# An antibody Fv against a phage protein of the N4 Gp49 family

The target was a phage protein of the N4 Gp49/phage Sf6 gene 66 family from Alphaproteobacteria, or possibly one domain of it. Its site combined a strand bearing aromatic side chains, neighbouring helices and loops with acidic residues.

Target sequence: MDSLKLGDAAAAAVSKTDNRVTLDSMIAKVEATEYLWPDVMPHMTICVIRLKNGFSLVGKSAPADPENFDLDLGQKFAFEDAVRQMWPLEGYALRERMAGEA

Starting Fv: VH: EVQLVESGGGLVQPGRSLRLSCTASGFIFSLYWMSWVRQAPGKGLEWVAEIKEKSKDYHTEYAESVKGRFTISRDDSKSIVYLQMNSLRTEDTALYYCTRDIQMYKVRSGLYFTMMTVWGKGTTVTVSS VL: DIQMTQSPSSVSASVGDRVTITCRASQSISKVLNWYQQKPGKAPKLLIYAASRLNSGVPSRFSGSGSGTDFTLTISSLQPEDFASYFCQQSYSSVWTFGGGTKVEME

Predicted starting complex, target first:
Amino acid sequence: MDSLKLGDAAAAAVSKTDNRVTLDSMIAKVEATEYLWPDVMPHMTICVIRLKNGFSLVGKSAPADPENFDLDLGQKFAFEDAVRQMWPLEGYALRERMAGEA
Amino acid sequence: EVQLVESGGGLVQPGRSLRLSCTASGFIFSLYWMSWVRQAPGKGLEWVAEIKEKSKDYHTEYAESVKGRFTISRDDSKSIVYLQMNSLRTEDTALYYCTRDIQMYKVRSGLYFTMMTVWGKGTTVTVSS
Amino acid sequence: DIQMTQSPSSVSASVGDRVTITCRASQSISKVLNWYQQKPGKAPKLLIYAASRLNSGVPSRFSGSGSGTDFTLTISSLQPEDFASYFCQQSYSSVWTFGGGTKVEME
């Protein structure tokens, strides 16, 4: 997702240390994906991701106008919506590791 | 930009081997199924092989016409799909396309719908004496 | 393997004509059928999926219907850019098969 890439690039530009959660690091933790069409919203894409540690997240995407539905973009946006939710979780985990090392 | 670029085609004699490569970019390769589809000159399309992603144990499927002779494989670290073609025959002469496949589950029906949504430009294999 | 019988193998038509292409599966495949369009010298592109759903960017003059064993692709008013080959394809089984193709050419 372009917004995730922009946010990641902005964080990288101001970083003084390597202690940050990167978009690449979050994507690398995704072990599996599954995509579903819910019957009640046939132009909605639901993405379930499973992380390597067994945790799971759900993202979704749907255009406001069903005529603008696209298969590939629907999957891309639903996946990115799921990955976006990893950021605060990964930030918390990083903080815990840093506190343990101090 | 999502791209698939095939390479490795050429002229070979019957009974010889050839390995095709498909280099993918612009998407998270390790999360997708990939296929090879071929088209003999002036003929229709024939699906050849598919390889699934890691959570499906990289499971493969083959068309009966190539089973035992062709092997599909992938290297997720390099974003490459391969087609190893052994014991080539003249009827294997074709343009070979690489595809990225999308699978969607429809809950009420309990069925998976799979579509080949991205295609490369193909690489030509000619098997001739 | 599930055999896909596509007819006609070719059709000669003029701009503005209604063109209907049929595809028959050797066993029920529910609605798990795709249609692809291929113009000369180009890779195929996905036209219709799940028997009747238009892929993005596909003009509304294209439509698909059917379930089970019998499927149709219809072009309601043929345009110059629609002269191409069309293929149905099932992905119901683990071994995927295409129909033999239909070439739509200028009369």
């Amino acid at each position: 997702m372009d917004s995730l890439k922009l946010g990641d690039a902005a964080a990288a530009a101001v970083s003084k240390t390597d202690n940050r959660v990167t978009l690449d690091s979050m994507i690398a933790k995704v072990e599996a994906t599954e995509y579903l069409w819910p019957d009640v919203m046939p132009h909605m894409t639901i993405c379930v991701i499973r992380l390597k540690n067994g945790f799971s997240l759900v993202g979704k995407s749907a255009p406001a106008d069903p005529e603008n539905f696209d298969l590939d973009l629907g999957q891309k946006f639903a996946f990115e919506d799921a990955v976006r939710q990893m950021w605060p979780l990964e930030g918390y985990a990083l903080r815990e590791r840093m506190a343990g090392e101090a | 930009e999502v791209q698939l670029v095939e390479s490795g085609g050429g002229l070979v004699q019957p009974g010889r081997s050839l390995r095709l490569s498909c280099t993918a970019s612009g998407f998270i390769f390790s999360l997708y199924w990939m296929s090879w589809v071929r088209q003999a000159p002036g003929k229709g399309l024939e699906w050849v092989a598919e390889i699934k992603e890691k959570s499906k144990d990289y499971h493969t499927e083959y068309a009966e016409s190539v089973k035992g002779r062709f092997t599909i494989s992938r290297d997720d670290s390099k974003s490459i799909v391969y087609l190893q073609m052994n014991s080539l025959r003249t009827e294997d002469t074709a343009l070979y396309y690489c595809t990225r496949d999308i699978q969607m589950y429809k809950v009420r029906s309990g069925l998976y719908f799979t579509m080949m949504t991205v295609w490369g430009k193909g690489t030509t294999v000619t098997v001739s004496s | 393997d599930i055999q896909m019988t596509q007819s006609p193998s070719s059709v000669s038509a003029s701009v503005g004509d209604r063109v209907t292409i049929t595809c028959r599966a050797s066993q029920s495949i529910s609605k798990v059928l795709n249609w692809y369009q291929q113009k000369p010298g180009k890779a195929p592109k996905l036209l219709i999926y799940a028997a009747s759903r238009l892929n993005s960017g596909v003009p509304s003059r294209f439509s698909g219907s059917g379930s089970g064993t019998d499927f149709t692709l219809t072009i309601s008013s043929l345009q110059p850019e629609d002269f191409a080959s069309y293929f149905c394809q099932q992905s119901y089984s683990s071994v995927w098969t295409f129909g033999g193709g239909t070439k739509v050419e200028m009369e």

All structures and binding effects described here were inferred by computation, and none was measured. Binder residues carry H: for the heavy chain or L: for the light chain, while target residues have no prefix. Numbering runs sequentially along each chain. Each candidate was made from, and compared with, the parent sequence, the best design up to that point.

## CDR-H3 along the target strand

The first candidate carried H:p.Val107Trp, at a CDR-H3 valine that only grazed Leu36 and Trp37. Predicted affinity was essentially unchanged, and the edit was not kept. The tryptophan found no lasting contact, so its extra surface apparently went unused.

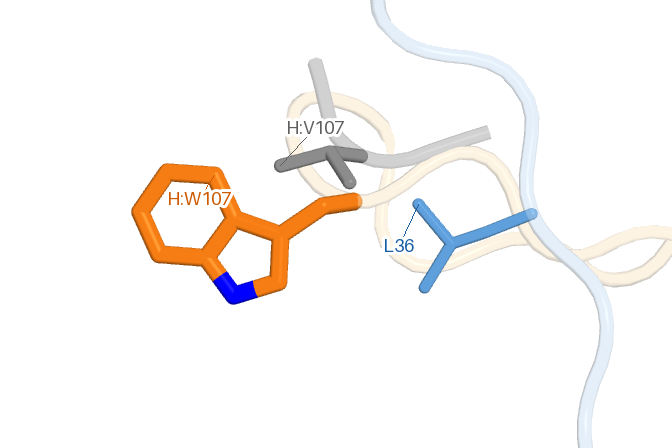
H:p.Val107Trp beside Leu36, with the old side chain gray, the new one orange and the target blue, as in all close-ups. In every panel, a dashed line is a polar contact in that particular model; the discussion ignores those that don't recur across predictions.

H:p.Met104Ile replaced a methionine lying against Tyr35, Leu36, Trp37 and Gln75. This candidate was predicted to bind about as well, and methionine stayed. Isoleucine kept the strand contacts but lost Gln75, suggesting that this last contact was dispensable.

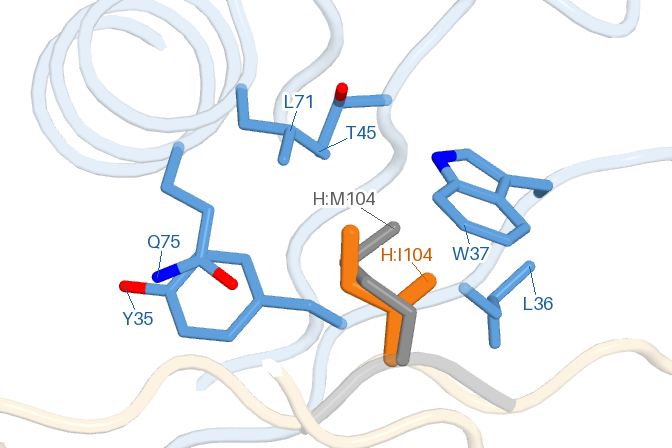
H:p.Met104Ile among Tyr35, Leu36, Trp37, Leu71 and Gln75.

H:p.Tyr105Trp came with L:p.Tyr49Leu. H:Tyr105 made backbone-to-backbone hydrogen bonds with Tyr35 and Trp37 and touched Leu36, while the framework residue L:Tyr49 rested on Trp37 and Leu71. Predicted affinity fell, and both edits were dropped. Tryptophan preserved the strand contacts, but L:Leu49 missed Leu71, and Trp37 exchanged H:Met115 for L:Arg53 as a neighbour. Losing the light-chain ring seemed the likelier cause, although neither edit was isolated.

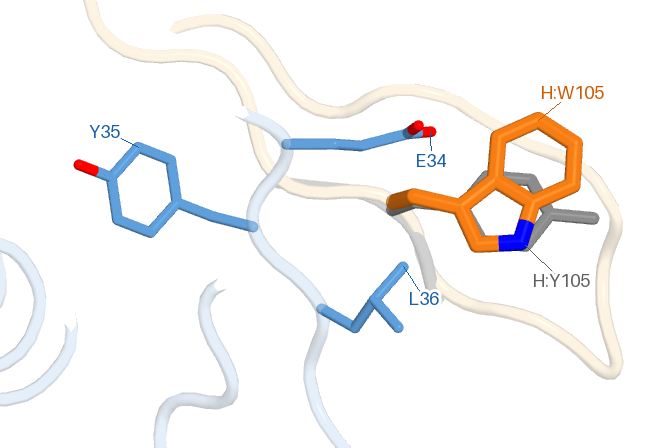
H:p.Tyr105Trp beside Glu34, Tyr35 and Leu36.

Another candidate combined H:p.Lys106Tyr, H:p.Met115Phe and H:p.Thr117Asn. The lysine had brushed Trp37 and Asp39, the methionine had lain against Trp37 and Leu71, and the threonine had hydrogen-bonded to Asp72. The set was predicted to weaken binding greatly and was discarded. No reliable complex emerged, so crowding by the rigid rings was only a conjecture.

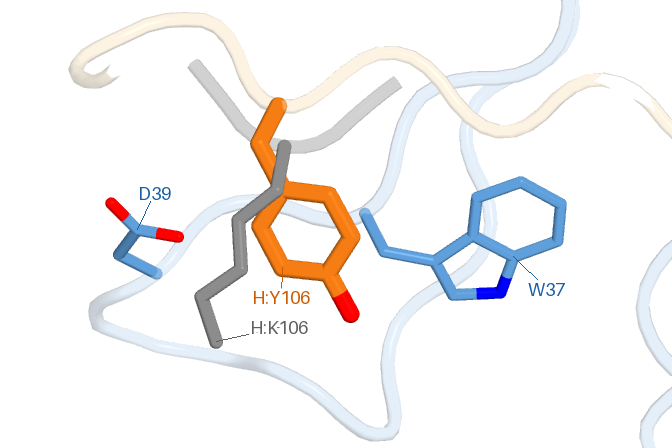
H:p.Lys106Tyr near Trp37 and Asp39.

## The Asp39 loop and the Phe79 patch

H:p.Arg108Ser shortened an arginine that met Asp39 through packing, a salt bridge and a backbone hydrogen bond. Predicted affinity rose, and this candidate became the parent sequence. Serine simply hydrogen-bonded to Asp39. The contacts did not explain the gain, though a short side chain may have cost less to immobilize.

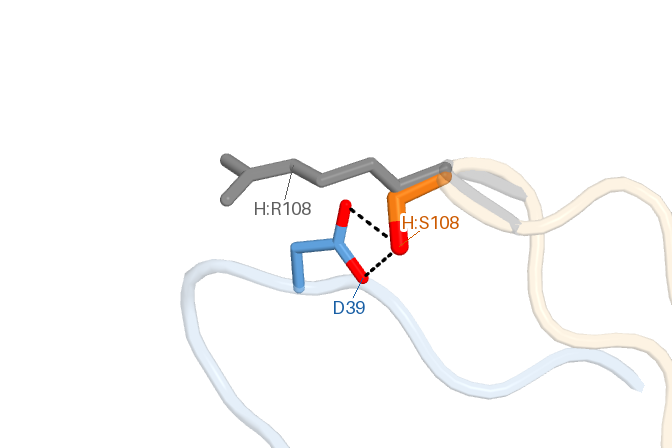
H:p.Arg108Ser beside Asp39.

Next came H:p.Leu31Asp, H:p.Gln103Arg and L:p.Arg53Asn. The CDR-H1 leucine had covered Thr33 and Phe79, and the glutamine's backbone had hydrogen-bonded to Gln75. The CDR-L2 arginine had touched Trp37 and bonded to the backbone of Pro42. This candidate was predicted to bind far worse and was set aside. It could not be placed with confidence, but a charge against Phe79 was a plausible liability.

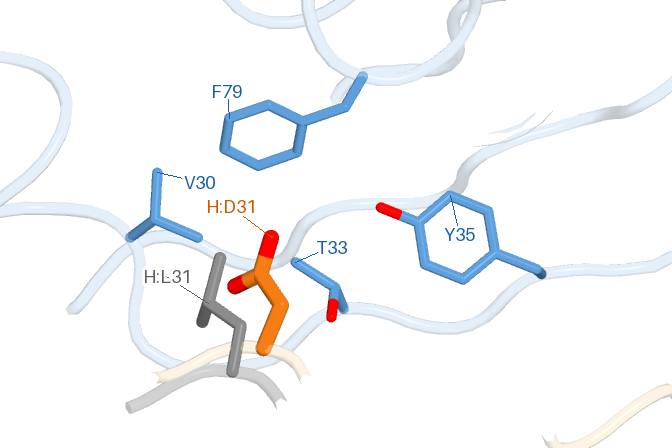
H:p.Leu31Asp near Val30, Thr33, Tyr35 and Phe79.

## Backbone contacts and the surface around Leu71

H:p.Tyr105Leu exchanged the tyrosine that paired with the strand and touched Leu36. Predicted affinity held level, so the parent sequence stood. Leucine kept these contacts, and H:Val107 gained a backbone hydrogen bond with Trp37. The pairing apparently needed no aromatic ring.

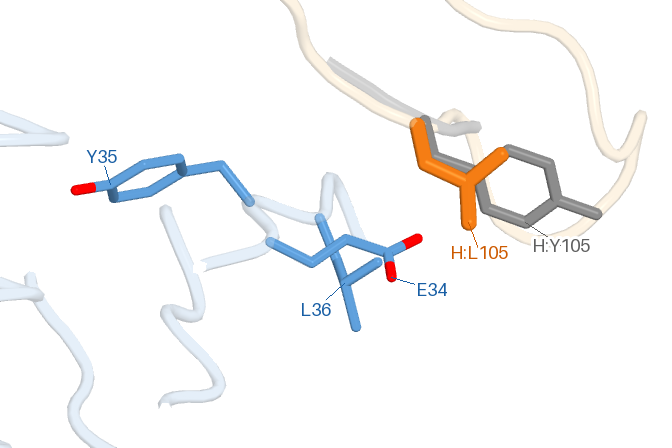
H:p.Tyr105Leu beside Glu34, Tyr35 and Leu36.

H:p.Gln103Arg then appeared alone, at the residue whose backbone bonded to Gln75. It made little difference to predicted binding and was not retained. The bond survived, as suited a main-chain contact, which shifted suspicion for the earlier loss toward the accompanying edits.

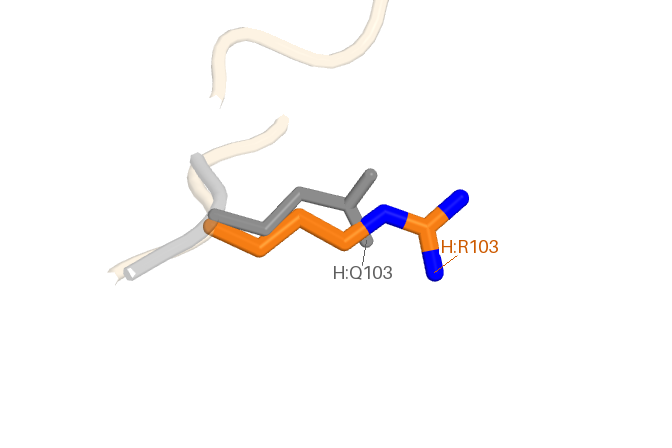
H:p.Gln103Arg, with no target residue near enough to draw.

H:p.Tyr105Asp and L:p.Tyr49Asn replaced the tyrosine beside Leu36 and the one over Trp37 and Leu71. Predicted affinity decreased sharply, and both tyrosines stayed. The model gave no trustworthy arrangement, but small polar groups probably covered this hydrophobic surface poorly.

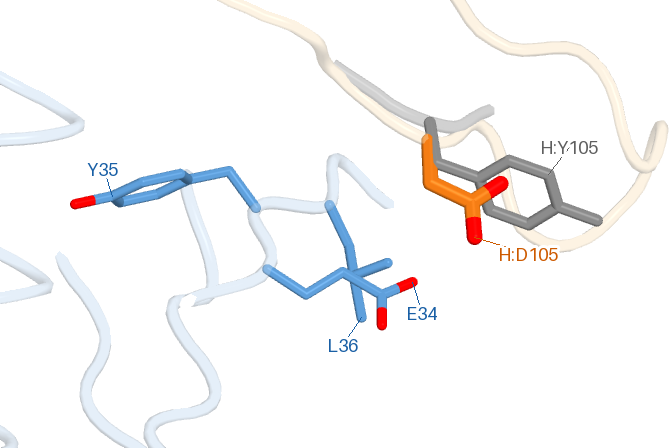
H:p.Tyr105Asp near Glu34, Tyr35 and Leu36.

The following candidate joined H:p.Ile28Val, H:p.Ile102Leu and L:p.Asn55Met. H:Ile28 had contacted Ile27 and Phe79, H:Ile102 had contacted Leu71 and Gln75, and L:Asn55 had scarcely reached Leu71. Together the edits were predicted to weaken binding, and none was kept. H:Leu102 added Tyr35, L:Met55 settled against Leu71, and H:Tyr32 bonded to Gln75. However, H:Val28 lost Phe79, H:Met104 lost Gln75, and H:Thr117 lost its bond to Asp72. These losses may have outweighed the gains.

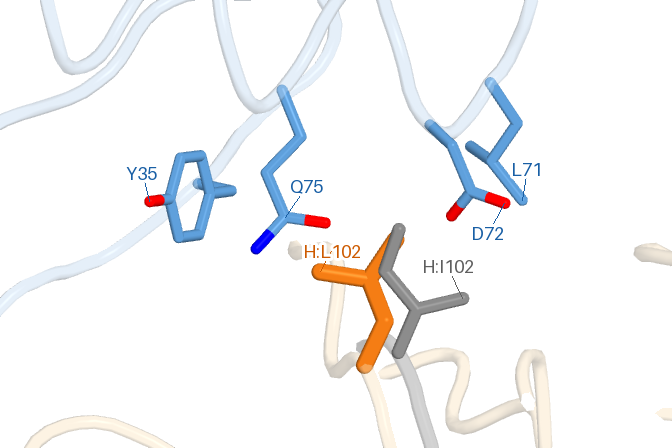
H:p.Ile102Leu among Tyr35, Leu71, Asp72 and Gln75.

## Around Trp37

H:p.Tyr32Arg, H:p.Lys106Arg and L:p.Arg53Asn arrived together. The tyrosine had lacked a stable partner, the lysine had skimmed Trp37 and Asp39, and the arginine had met Trp37 and the Pro42 backbone. Predicted affinity increased, and all three entered the parent sequence.

H:Arg32 lay against Tyr35 and hydrogen-bonded to Gln75, while H:Arg106 touched Trp37 and formed a salt bridge with Asp39. L:Asn53 kept only Trp37, which gained L:Ala50 as a neighbour and lost H:Met115. H:Met104 traded Leu36 and Gln75 for Leu71. Arginine's ability to lie against a ring while reaching a polar partner may have helped, but no single edit could be credited.

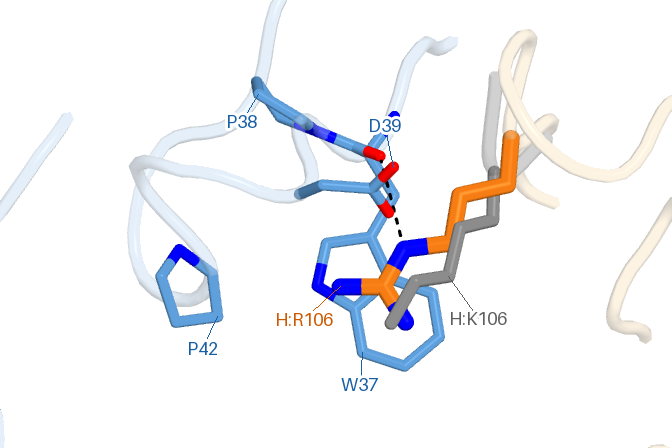
H:p.Lys106Arg near Trp37, Pro38, Asp39 and Pro42.

H:p.Ser108His and L:p.Tyr49Val altered the serine bonded to Asp39 and the tyrosine spanning Trp37 and Leu71. The candidate was predicted to bind worse and went no further. Histidine touched Asp39 without the hydrogen bond, and valine kept both partners with a smaller side chain. H:Leu31 lost Thr33, and H:Met104 exchanged Tyr35 and Leu71 for Gln75. Either the missing bond or thinner packing could have been responsible.

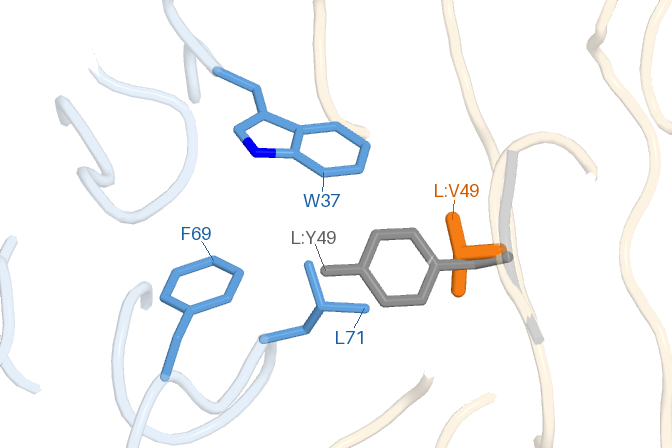
L:p.Tyr49Val near Trp37, Phe69 and Leu71.

## The CDR-H1 and CDR-L2 flanks and the strand between them

A further candidate carried H:p.Leu31Asn, H:p.Arg106Ile and L:p.Ser56Asn. The leucine had touched Val30, Thr33 and Phe79, the arginine had engaged Trp37 and Asp39, and the serine had hydrogen-bonded to Asp70. Predicted affinity fell steeply, leaving the parent sequence in place. The binding geometry was uncertain, although isoleucine could form no salt bridge and asparagine probably suited Phe79 poorly.

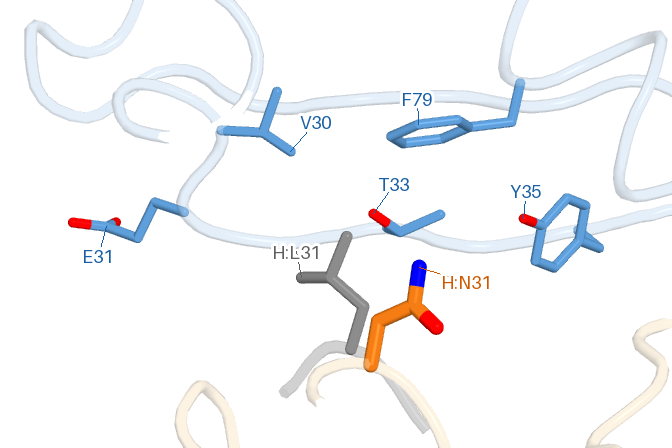
H:p.Leu31Asn near Val30, Thr33, Tyr35 and Phe79.

H:p.Ser30Arg and L:p.Ser56Arg replaced two serines, the first without a regular partner and the second bonded to Asp70. The pair was predicted to strengthen binding and was carried forward. H:Arg30 hydrogen-bonded to the backbone of Ile27 and Val30, and L:Arg56 formed a salt bridge with Asp70, while H:Leu31 lost Val30 and Thr33. Longer reach and complementary charge plausibly helped, in unknown shares.

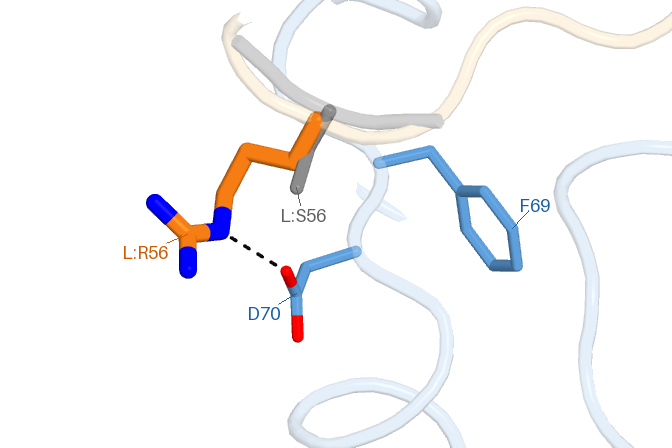
L:p.Ser56Arg beside Phe69 and Asp70.

H:p.Tyr105Leu recurred in this parent sequence, where the tyrosine still paired with Tyr35 and Trp37 and touched Leu36. Predicted affinity hardly moved, and tyrosine remained. Leucine again preserved the contacts and H:Val107 gained its backbone bond with Trp37, supporting a mainly backbone role for this position.

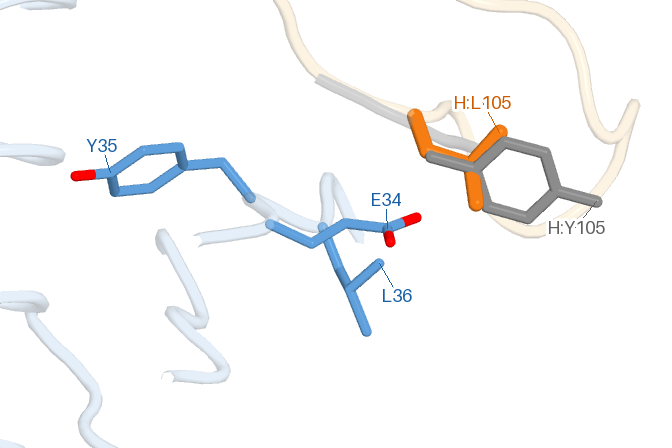
H:p.Tyr105Leu alongside Glu34, Tyr35 and Leu36.

## The whole interface

The best design carried H:p.Ser30Arg, H:p.Tyr32Arg, H:p.Lys106Arg, H:p.Arg108Ser, L:p.Arg53Asn and L:p.Ser56Arg. It was predicted to bind far better than the starting Fv, and its interface was modelled with confidence.

Final Fv: VH: EVQLVESGGGLVQPGRSLRLSCTASGFIFRLRWMSWVRQAPGKGLEWVAEIKEKSKDYHTEYAESVKGRFTISRDDSKSIVYLQMNSLRTEDTALYYCTRDIQMYRVSSGLYFTMMTVWGKGTTVTVSS VL: DIQMTQSPSSVSASVGDRVTITCRASQSISKVLNWYQQKPGKAPKLLIYAASNLNRGVPSRFSGSGSGTDFTLTISSLQPEDFASYFCQQSYSSVWTFGGGTKVEME

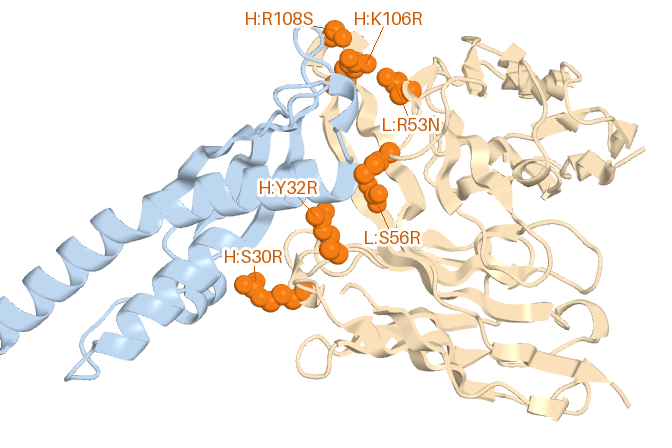
The final complex, with the target pale blue, the binder pale orange and side chains differing from the start as orange spheres.

The predictions favored a binder that paired with the target strand through the backbone of H:105, where tyrosine and leucine served about equally. They also favored hydrophobic cover, with H:Ile102, H:Met104, H:Phe113, H:Met115 and L:Tyr49 over the Trp37 and Leu71 surface, and H:Ile28 and H:Leu31 against Phe79.

Around this core, the preferred design set arginines at H:106 and L:56 against Asp39 and Asp70, and at H:30 and H:32 against target backbone and Gln75. H:Arg100 and H:Thr117 held Asp72. Positive charge was not favored everywhere, since the only gain traced to a single edit came from serine replacing arginine at H:108.

The predictions argued against polar residues at H:31, smaller residues at L:49, and combinations that added rings at H:106 and H:115, although each warning rested on candidates with several edits.